A nanobody against a bacterial XRE family regulator

A phenylalanine in a loop near the N-terminus is the landmark of this site on a putative bacterial XRE family transcriptional regulator. Beside it lie an isoleucine and prolines, with lysines and arginines all around. Computation alone supplies the structures here and the verdict on whether each change helps, harms or spares binding; nothing is measured.

Target: MKHVKTRPKSIFAPRYIQFISDLVKIRKKKNWSQRKLAEVAKVSNCFIGRTETKERRLDLIETIDLMKHLGLSKAEIIKKIGKLL

Starting nanobody: QVQLQESGGGLVQAGGSLRLSCAASGRTLSDYDVGWFRQAPGKEREFVAAIIRGSGITNYADSVKGRFTISRDNAKNTVYLQMNSLKPEDTAVYYCAAADDLSYTDVKVYWGQGTQVTVSS

A model of the two together, with the target as the first chain:
């Protein structure tokens, strides 16, 4: 195969960029630092920092857990994931 | 490690054109996904365009589709952003970024220093 088509990933994927940006906005609206979110989510400060710069890709379960820790309801989570469709 | 240097920015009238260059040293740019971002004063850095290694598939922000074209010249180890039909809202510092997968979860992103584009009305 001379070429393989691939989709843009994370930092170059507009849907992912917008999704992460929305999570950052939620954290900031709560007036939470990255350190506060890391504390609430029981992850390292580095995990939150690199997630927000898109240098650390979230898997599905990590994504759901992070949204729960940000205080999103089940309905809000479903709606945000639905925007990726 | 790859080092990126943007050039080609400047002052241009609305409706005009500019071509930005992202020249790389240290490594071959064709081994990276490469893209352009921009940041206007008081705003967050936003995605503009990307070209994917291997496939050469391109992707654009909606605000620039049909006006901007990203391309790669492997002989010069350089990625270009051709910007046509420029508008005052395109005024920003433009950054080149190269992304390298360290694993399926971790990405290393290399950034250039930025080049200023100013579009006067």

Numbering runs sequentially along each chain, without an antibody scheme. In the starting model, the nanobody's D33, F37, F47, A50 and A99 surround that phenylalanine, target F12, while CDR3 follows a second target loop at E55 to R57. Each round introduces mutations into the working design, the best nanobody so far, beginning with this one.

1. Swap in D101W/D106E and the binder ends up far weaker in the prediction. In CDR3, D101 forms salt bridges with target K9 and R57, and D106 with target R50. Tryptophan forfeits the first pair, while glutamate keeps its charge but reaches farther. The variant cannot be placed reliably, so its new contacts are unknown, and the working design stands.

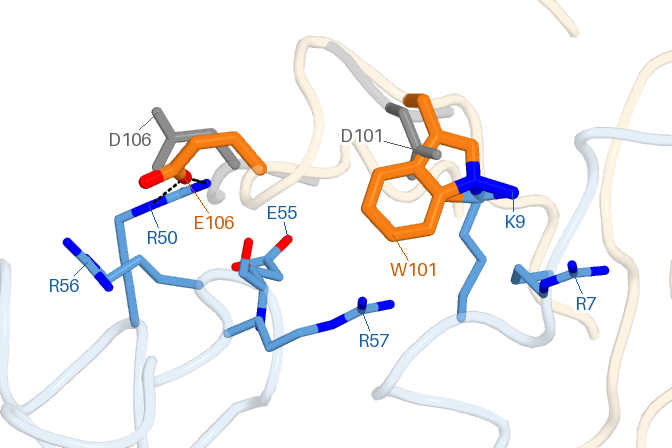
D101W/D106E near target K9, R50 and R57, with old side chains gray, new ones orange and target residues blue. Dashes in these pictures mark polar contacts in a single prediction; the discussion ignores those that don't recur across predictions.

2. I52L/A99E in the binder: likely much poorer than the working design. I52 in CDR2 rests against target P8, and A99 in CDR3 against target F12. No dependable complex emerges. Leucine is a mild change, so I suspect the carboxylate introduced beside an aromatic ring, though the pair cannot be separated.

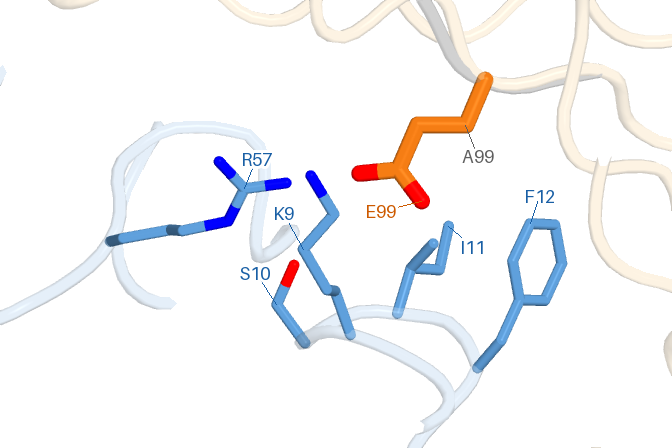
A99E overlaid on the earlier pose, near target K9, I11 and F12.

3. In our computational screen, A99T/T105W is predicted to weaken binding severely. Threonine adds a branch where A99 meets target F12. T105 in CDR3 shares a main-chain hydrogen bond with target R57, which tryptophan could in principle keep. Crowding at either position is plausible, but the binding mode is too uncertain to tell.

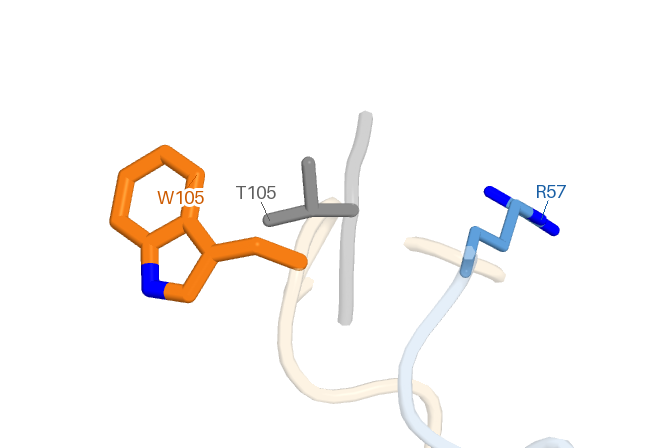
T105W overlaid on the earlier pose, beside target R57.

4. With G35L/D106R, predicted binding falls a long way, and the model finds no convincing arrangement. G35 in CDR1 only grazes target F12, but leucine may take space the ring needs. Arginine at 106 also replaces the salt bridge to target R50 with a potentially repulsive like charge.

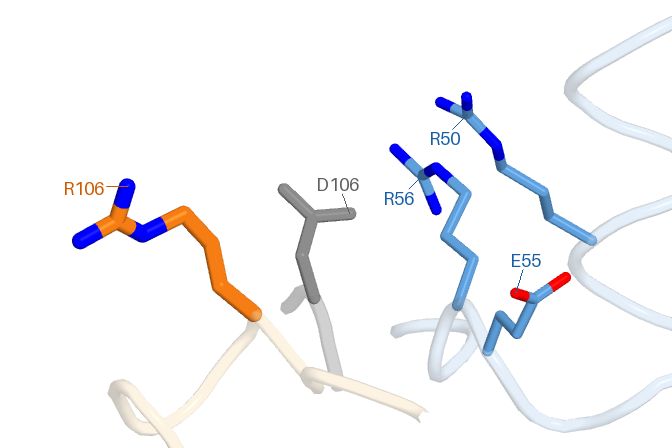
D106R with target R50, E55 and R56.

5. G35I/Y104G likely makes a far poorer binder. Isoleucine again adds bulk near target F12. Y104 in CDR3 hydrogen-bonds to target R57 through its backbone, which glycine retains, though the extra flexibility could loosen the loop. Without a trustworthy complex, both explanations remain guesses.

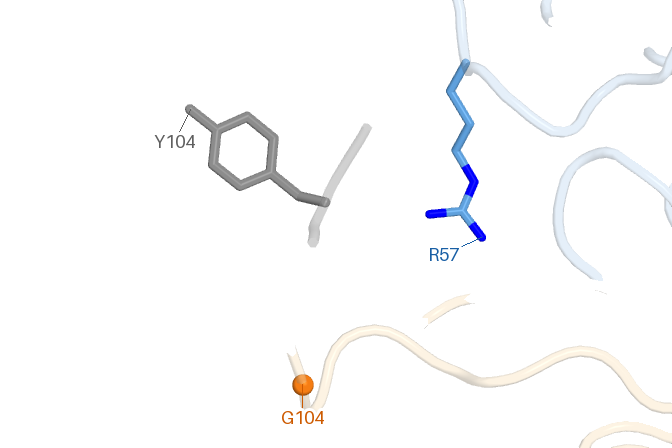
Y104G overlaid on the earlier pose, next to target R57.

6. A97L/S103K is predicted to weaken binding sharply. Both CDR3 residues make only glancing contact, A97 with target F12 and S103 with target R57, and the variant's placement is unresolved. Leucine may crowd the ring, while lysine brings positive charge toward an arginine. A light contact need not mean spare room.

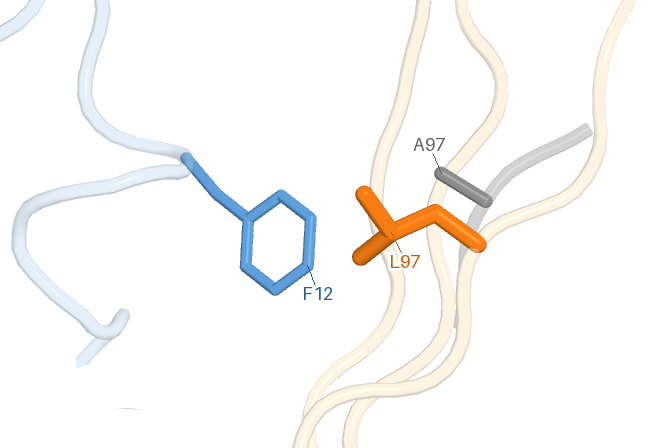
A97L beside target F12.

7. Swap in A50R/S103A and the modelled binder ends up much weaker, with no settled orientation. The nanobody's A50 in CDR2 lies against target F12, an awkward place for a long, charged side chain. Losing the S103 hydroxyl near target R57 looks gentler, but is not tested alone.

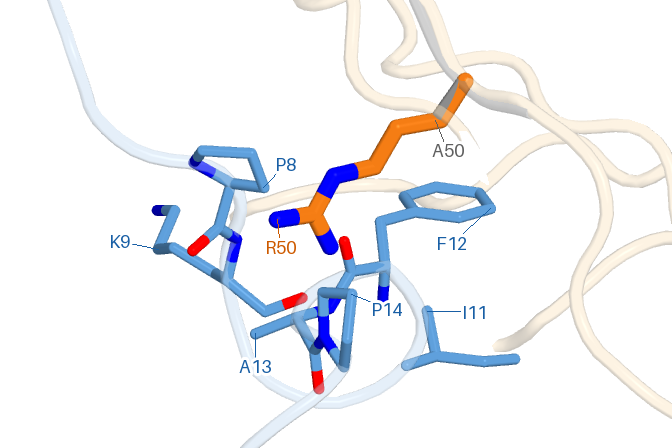
A50R overlaid on the earlier pose, among target P8, I11, F12 and P14.

8. A50I/D106S in the binder: likely far below the working design. Isoleucine preserves the nonpolar character of the nanobody's A50, so any trouble beside target F12 would probably come from size. Serine gives up the salt bridge to target R50 and offers little surface in return. The resulting model is too doubtful to read contacts from.

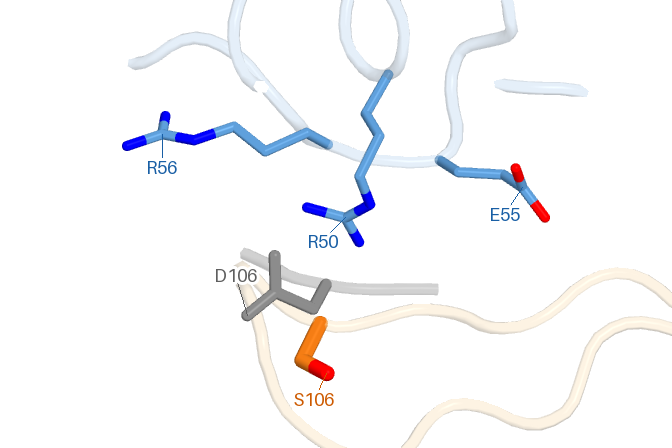
D106S overlaid on the earlier pose, near target R50, E55 and R56.

9. The screen predicts a large loss of binding for N59V/V107N and yields no credible complex. N59 in CDR2 touches target P8 and P14 and hydrogen-bonds to the target F12 backbone, which valine's side chain cannot do. V107 in CDR3 pairs its backbone with target E55 and leans against E55 and R57, a contact that polar asparagine may suit less well.

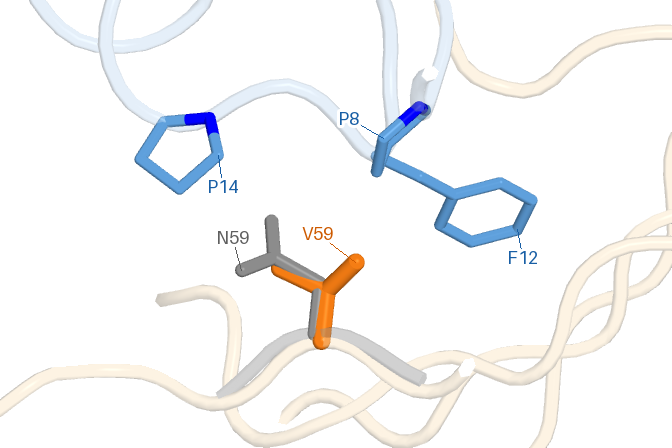
N59V overlaid on the earlier pose, with target P8, F12 and P14.

10. Introduce D33M/I52W and the expected binding is far weaker. D33 in CDR1 borders target F12, and methionine removes its negative charge from a basic neighborhood. Tryptophan is much bulkier than the isoleucine against target P8. Either could disturb the fit, but the variant's position is undetermined.

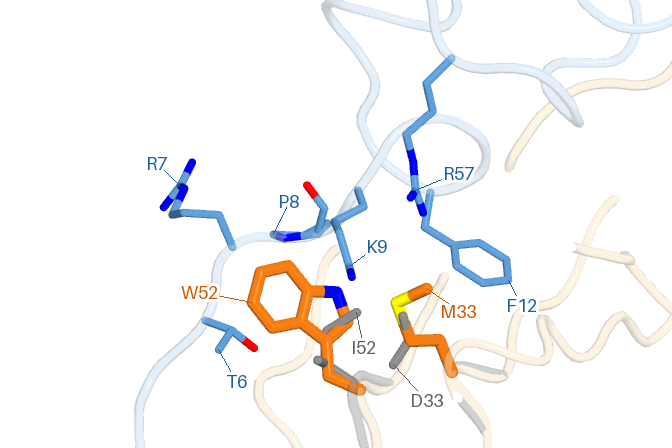
I52W/D33M overlaid on the earlier pose, near target P8, K9 and F12.

11. A50E/V107K is likely a much poorer binder, and it does not settle convincingly on the target. Glutamate puts charge against target F12; with basic, nonpolar and acidic replacements all in failed pairs, size may be the common problem at nanobody position 50. Lysine at 107 might pair with target E55, but would also approach target R57.

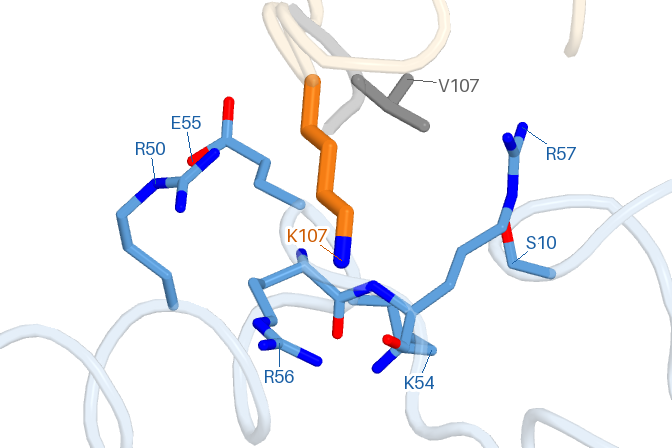
V107K overlaid on the earlier pose, among target K54, E55, R56 and R57.

12. For I52Y/T105Q, the computation again predicts a steep drop in binding. Tyrosine replaces the compact contact with target P8 by a broad ring, and glutamine lengthens the residue whose backbone holds target R57. There is no reliable new geometry, and the old contacts do not explain a loss this large.

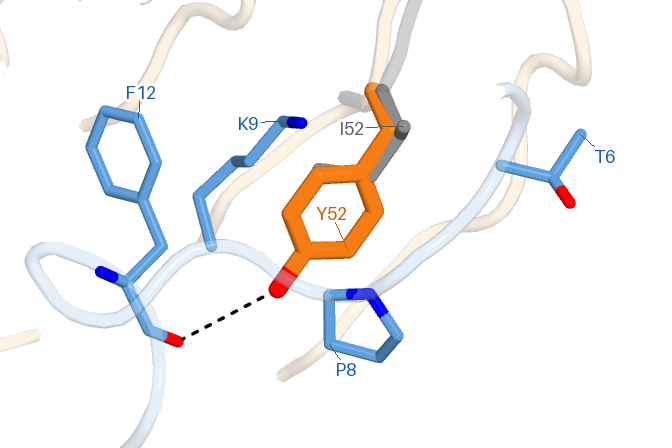
I52Y near target T6, P8, K9 and F12.

13. Swap in Y104G/V109T and the binder comes out far weaker by prediction, its placement uncertain. V109 in CDR3 touches target I11 and E55, with a backbone hydrogen bond to the latter. Threonine has valine's shape but brings a hydroxyl to a greasy contact. Y104G also appears in round 5, so it could account for the loss instead.

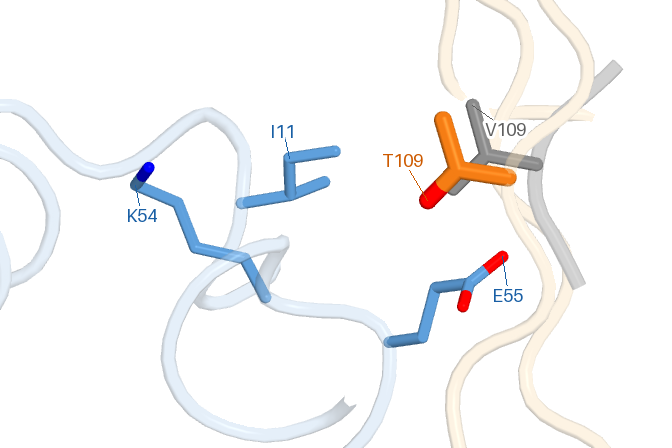
V109T with target I11, K54 and E55.

14. G35H/Y104Q in the binder: likely much poorer, and without a well-defined complex. Histidine is another large replacement for the glycine near target F12. Glutamine should leave the backbone beside target R57 less flexible than glycine would, but still removes the tyrosine ring, which may help support CDR3.

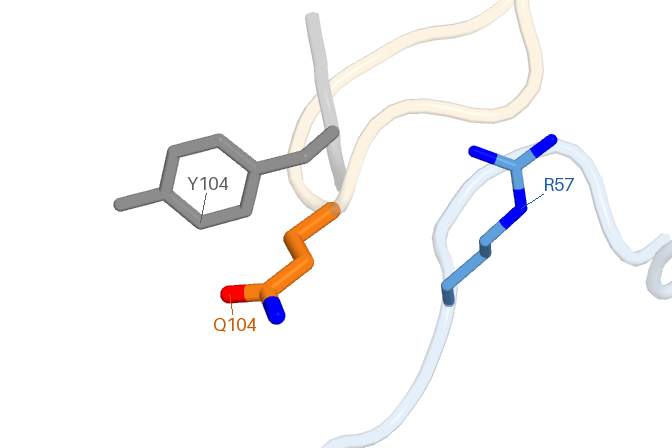
Y104Q overlaid on the earlier pose, beside target R57.

15. I52P/A99I is predicted to weaken binding greatly, with the docking left in doubt. Proline removes a backbone NH and may distort CDR2 near target P8. Isoleucine, like glutamate and threonine before it, enlarges A99 against target F12, suggesting a tight space. The starting nanobody remains the working design.

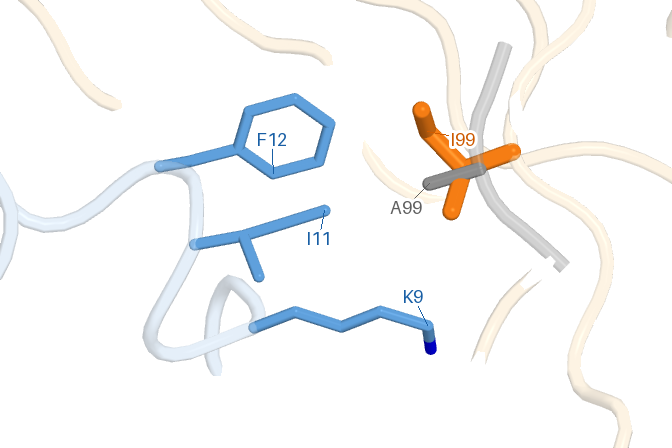
A99I with target K9, I11 and F12.

16. With D106Y/V107I, the binder ends up stronger in the prediction, and this becomes the working design. Y106 trades the salt bridge for packing against target R50 and R56, a hydrogen bond to R56 and a backbone bond to target R57. A ring suits arginine's flat, charged end, and glutamate, arginine and serine offer no such face. I107 keeps valine's contacts and, unlike polar asparagine or lysine, extends a nonpolar branch to target K9 and I11. Neither mutation can claim the gain alone.

    Elsewhere, nanobody D33 gains packing and a hydrogen bond to the backbone of target K9, while nanobody R53 comes close to that like charge. The nanobody loses contacts from F47 to target P14 and N59 to target P8, plus the V109 backbone bond to target E55.

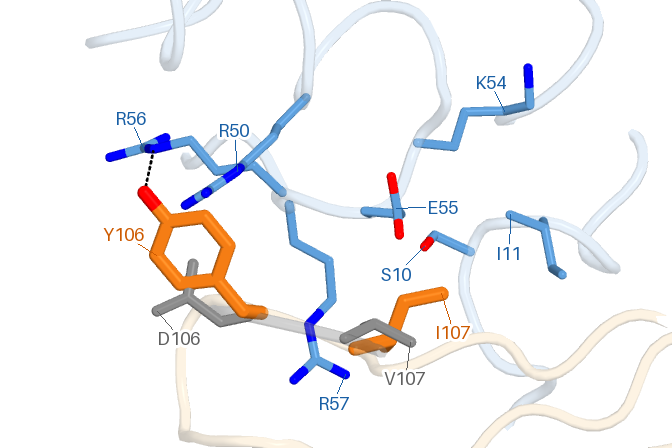
V107I/D106Y among target I11, R50, E55, R56 and R57.

17. V34A/N59D in the binder: likely far poorer than the new working design, which is retained. Position 34 in CDR1 merely brushes target F12 before and after. D59 still touches target P14 but loses the hydrogen bond to the target F12 backbone. Aspartate, like valine in round 9, lacks a side-chain donor, which may explain both results, although V34A could affect the fold. Contact between nanobody A99 and target I11 also disappears, as does the Y106 backbone bond to target R57.

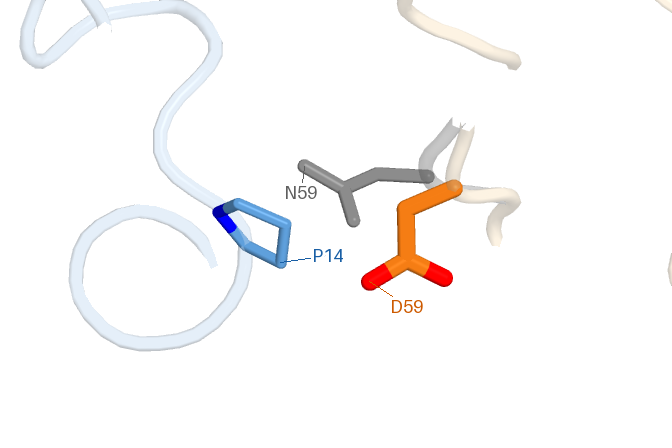
N59D beside target P14, with the old binder overlaid on the new pose.

18. In the screen, R53V/D100T is predicted to strengthen binding, and both mutations are kept. V53 in CDR2 removes the positive charge near target K9 and makes a backbone hydrogen bond to target T6. Nanobody D33 now forms a salt bridge with K9, while position 100 in CDR3 only skims that lysine, as before. Relieved repulsion is my reading, though D100T may contribute. The Y106 backbone bond to target R57 goes here too, so it appears dispensable.

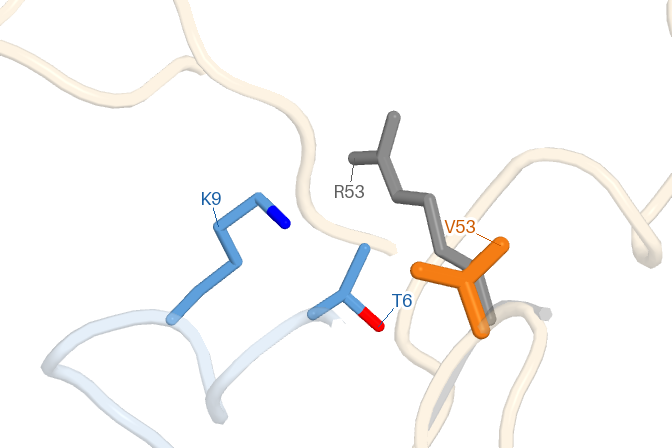
R53V with target T6 and K9.

The best design overall carries R53V/D100T/D106Y/V107I. It has a confidently modelled interface and is predicted to bind far better than the start.

Final nanobody: QVQLQESGGGLVQAGGSLRLSCAASGRTLSDYDVGWFRQAPGKEREFVAAIIVGSGITNYADSVKGRFTISRDNAKNTVYLQMNSLKPEDTAVYYCAAATDLSYTYIKVYWGQGTQVTVSS

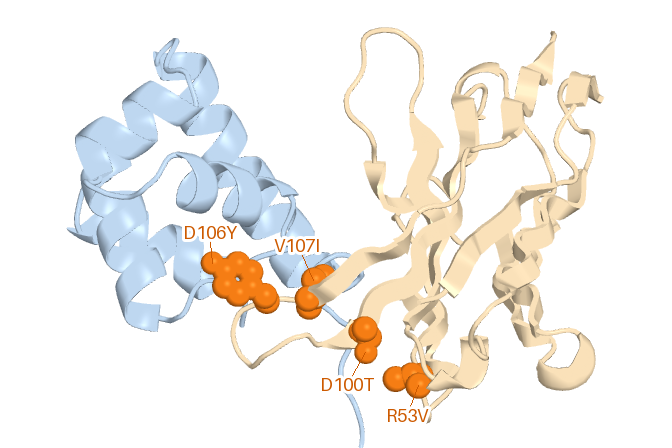
The whole final complex, target pale blue and binder pale orange, with side chains that differ from the start as orange spheres.

The predictions favor a close-fitting pocket for target F12, with aromatic F37 and F47 and small A50 and A99 from the nanobody. Its I52 covers target P8, its F47 reaches target I17, and its nonpolar I107 and V109 meet target I11. A side-chain donor at nanobody position 59, as asparagine provides, appears to suit the target F12 backbone.

Around that core, the models favor acids at nanobody positions 33 and 101 for target K9, with D101 also serving target R57 and framework E44 pairing with target K28. CDR3 should keep its backbone bonds from positions 103 to 105 to target R57 and from 107 to target E55. Tyrosine at 106 fits against target R56, and an uncharged residue at 53 suits the neighborhood of target K9.

They argue against extra bulk at nanobody positions 35, 50, 97 and 99, positive charge facing the target's basic residues, polar replacements at 107 and 109, and changes to I52 or Y104. Since every mutation comes paired with another, these preferences are inferences about individual positions, firmest where several replacements point the same way.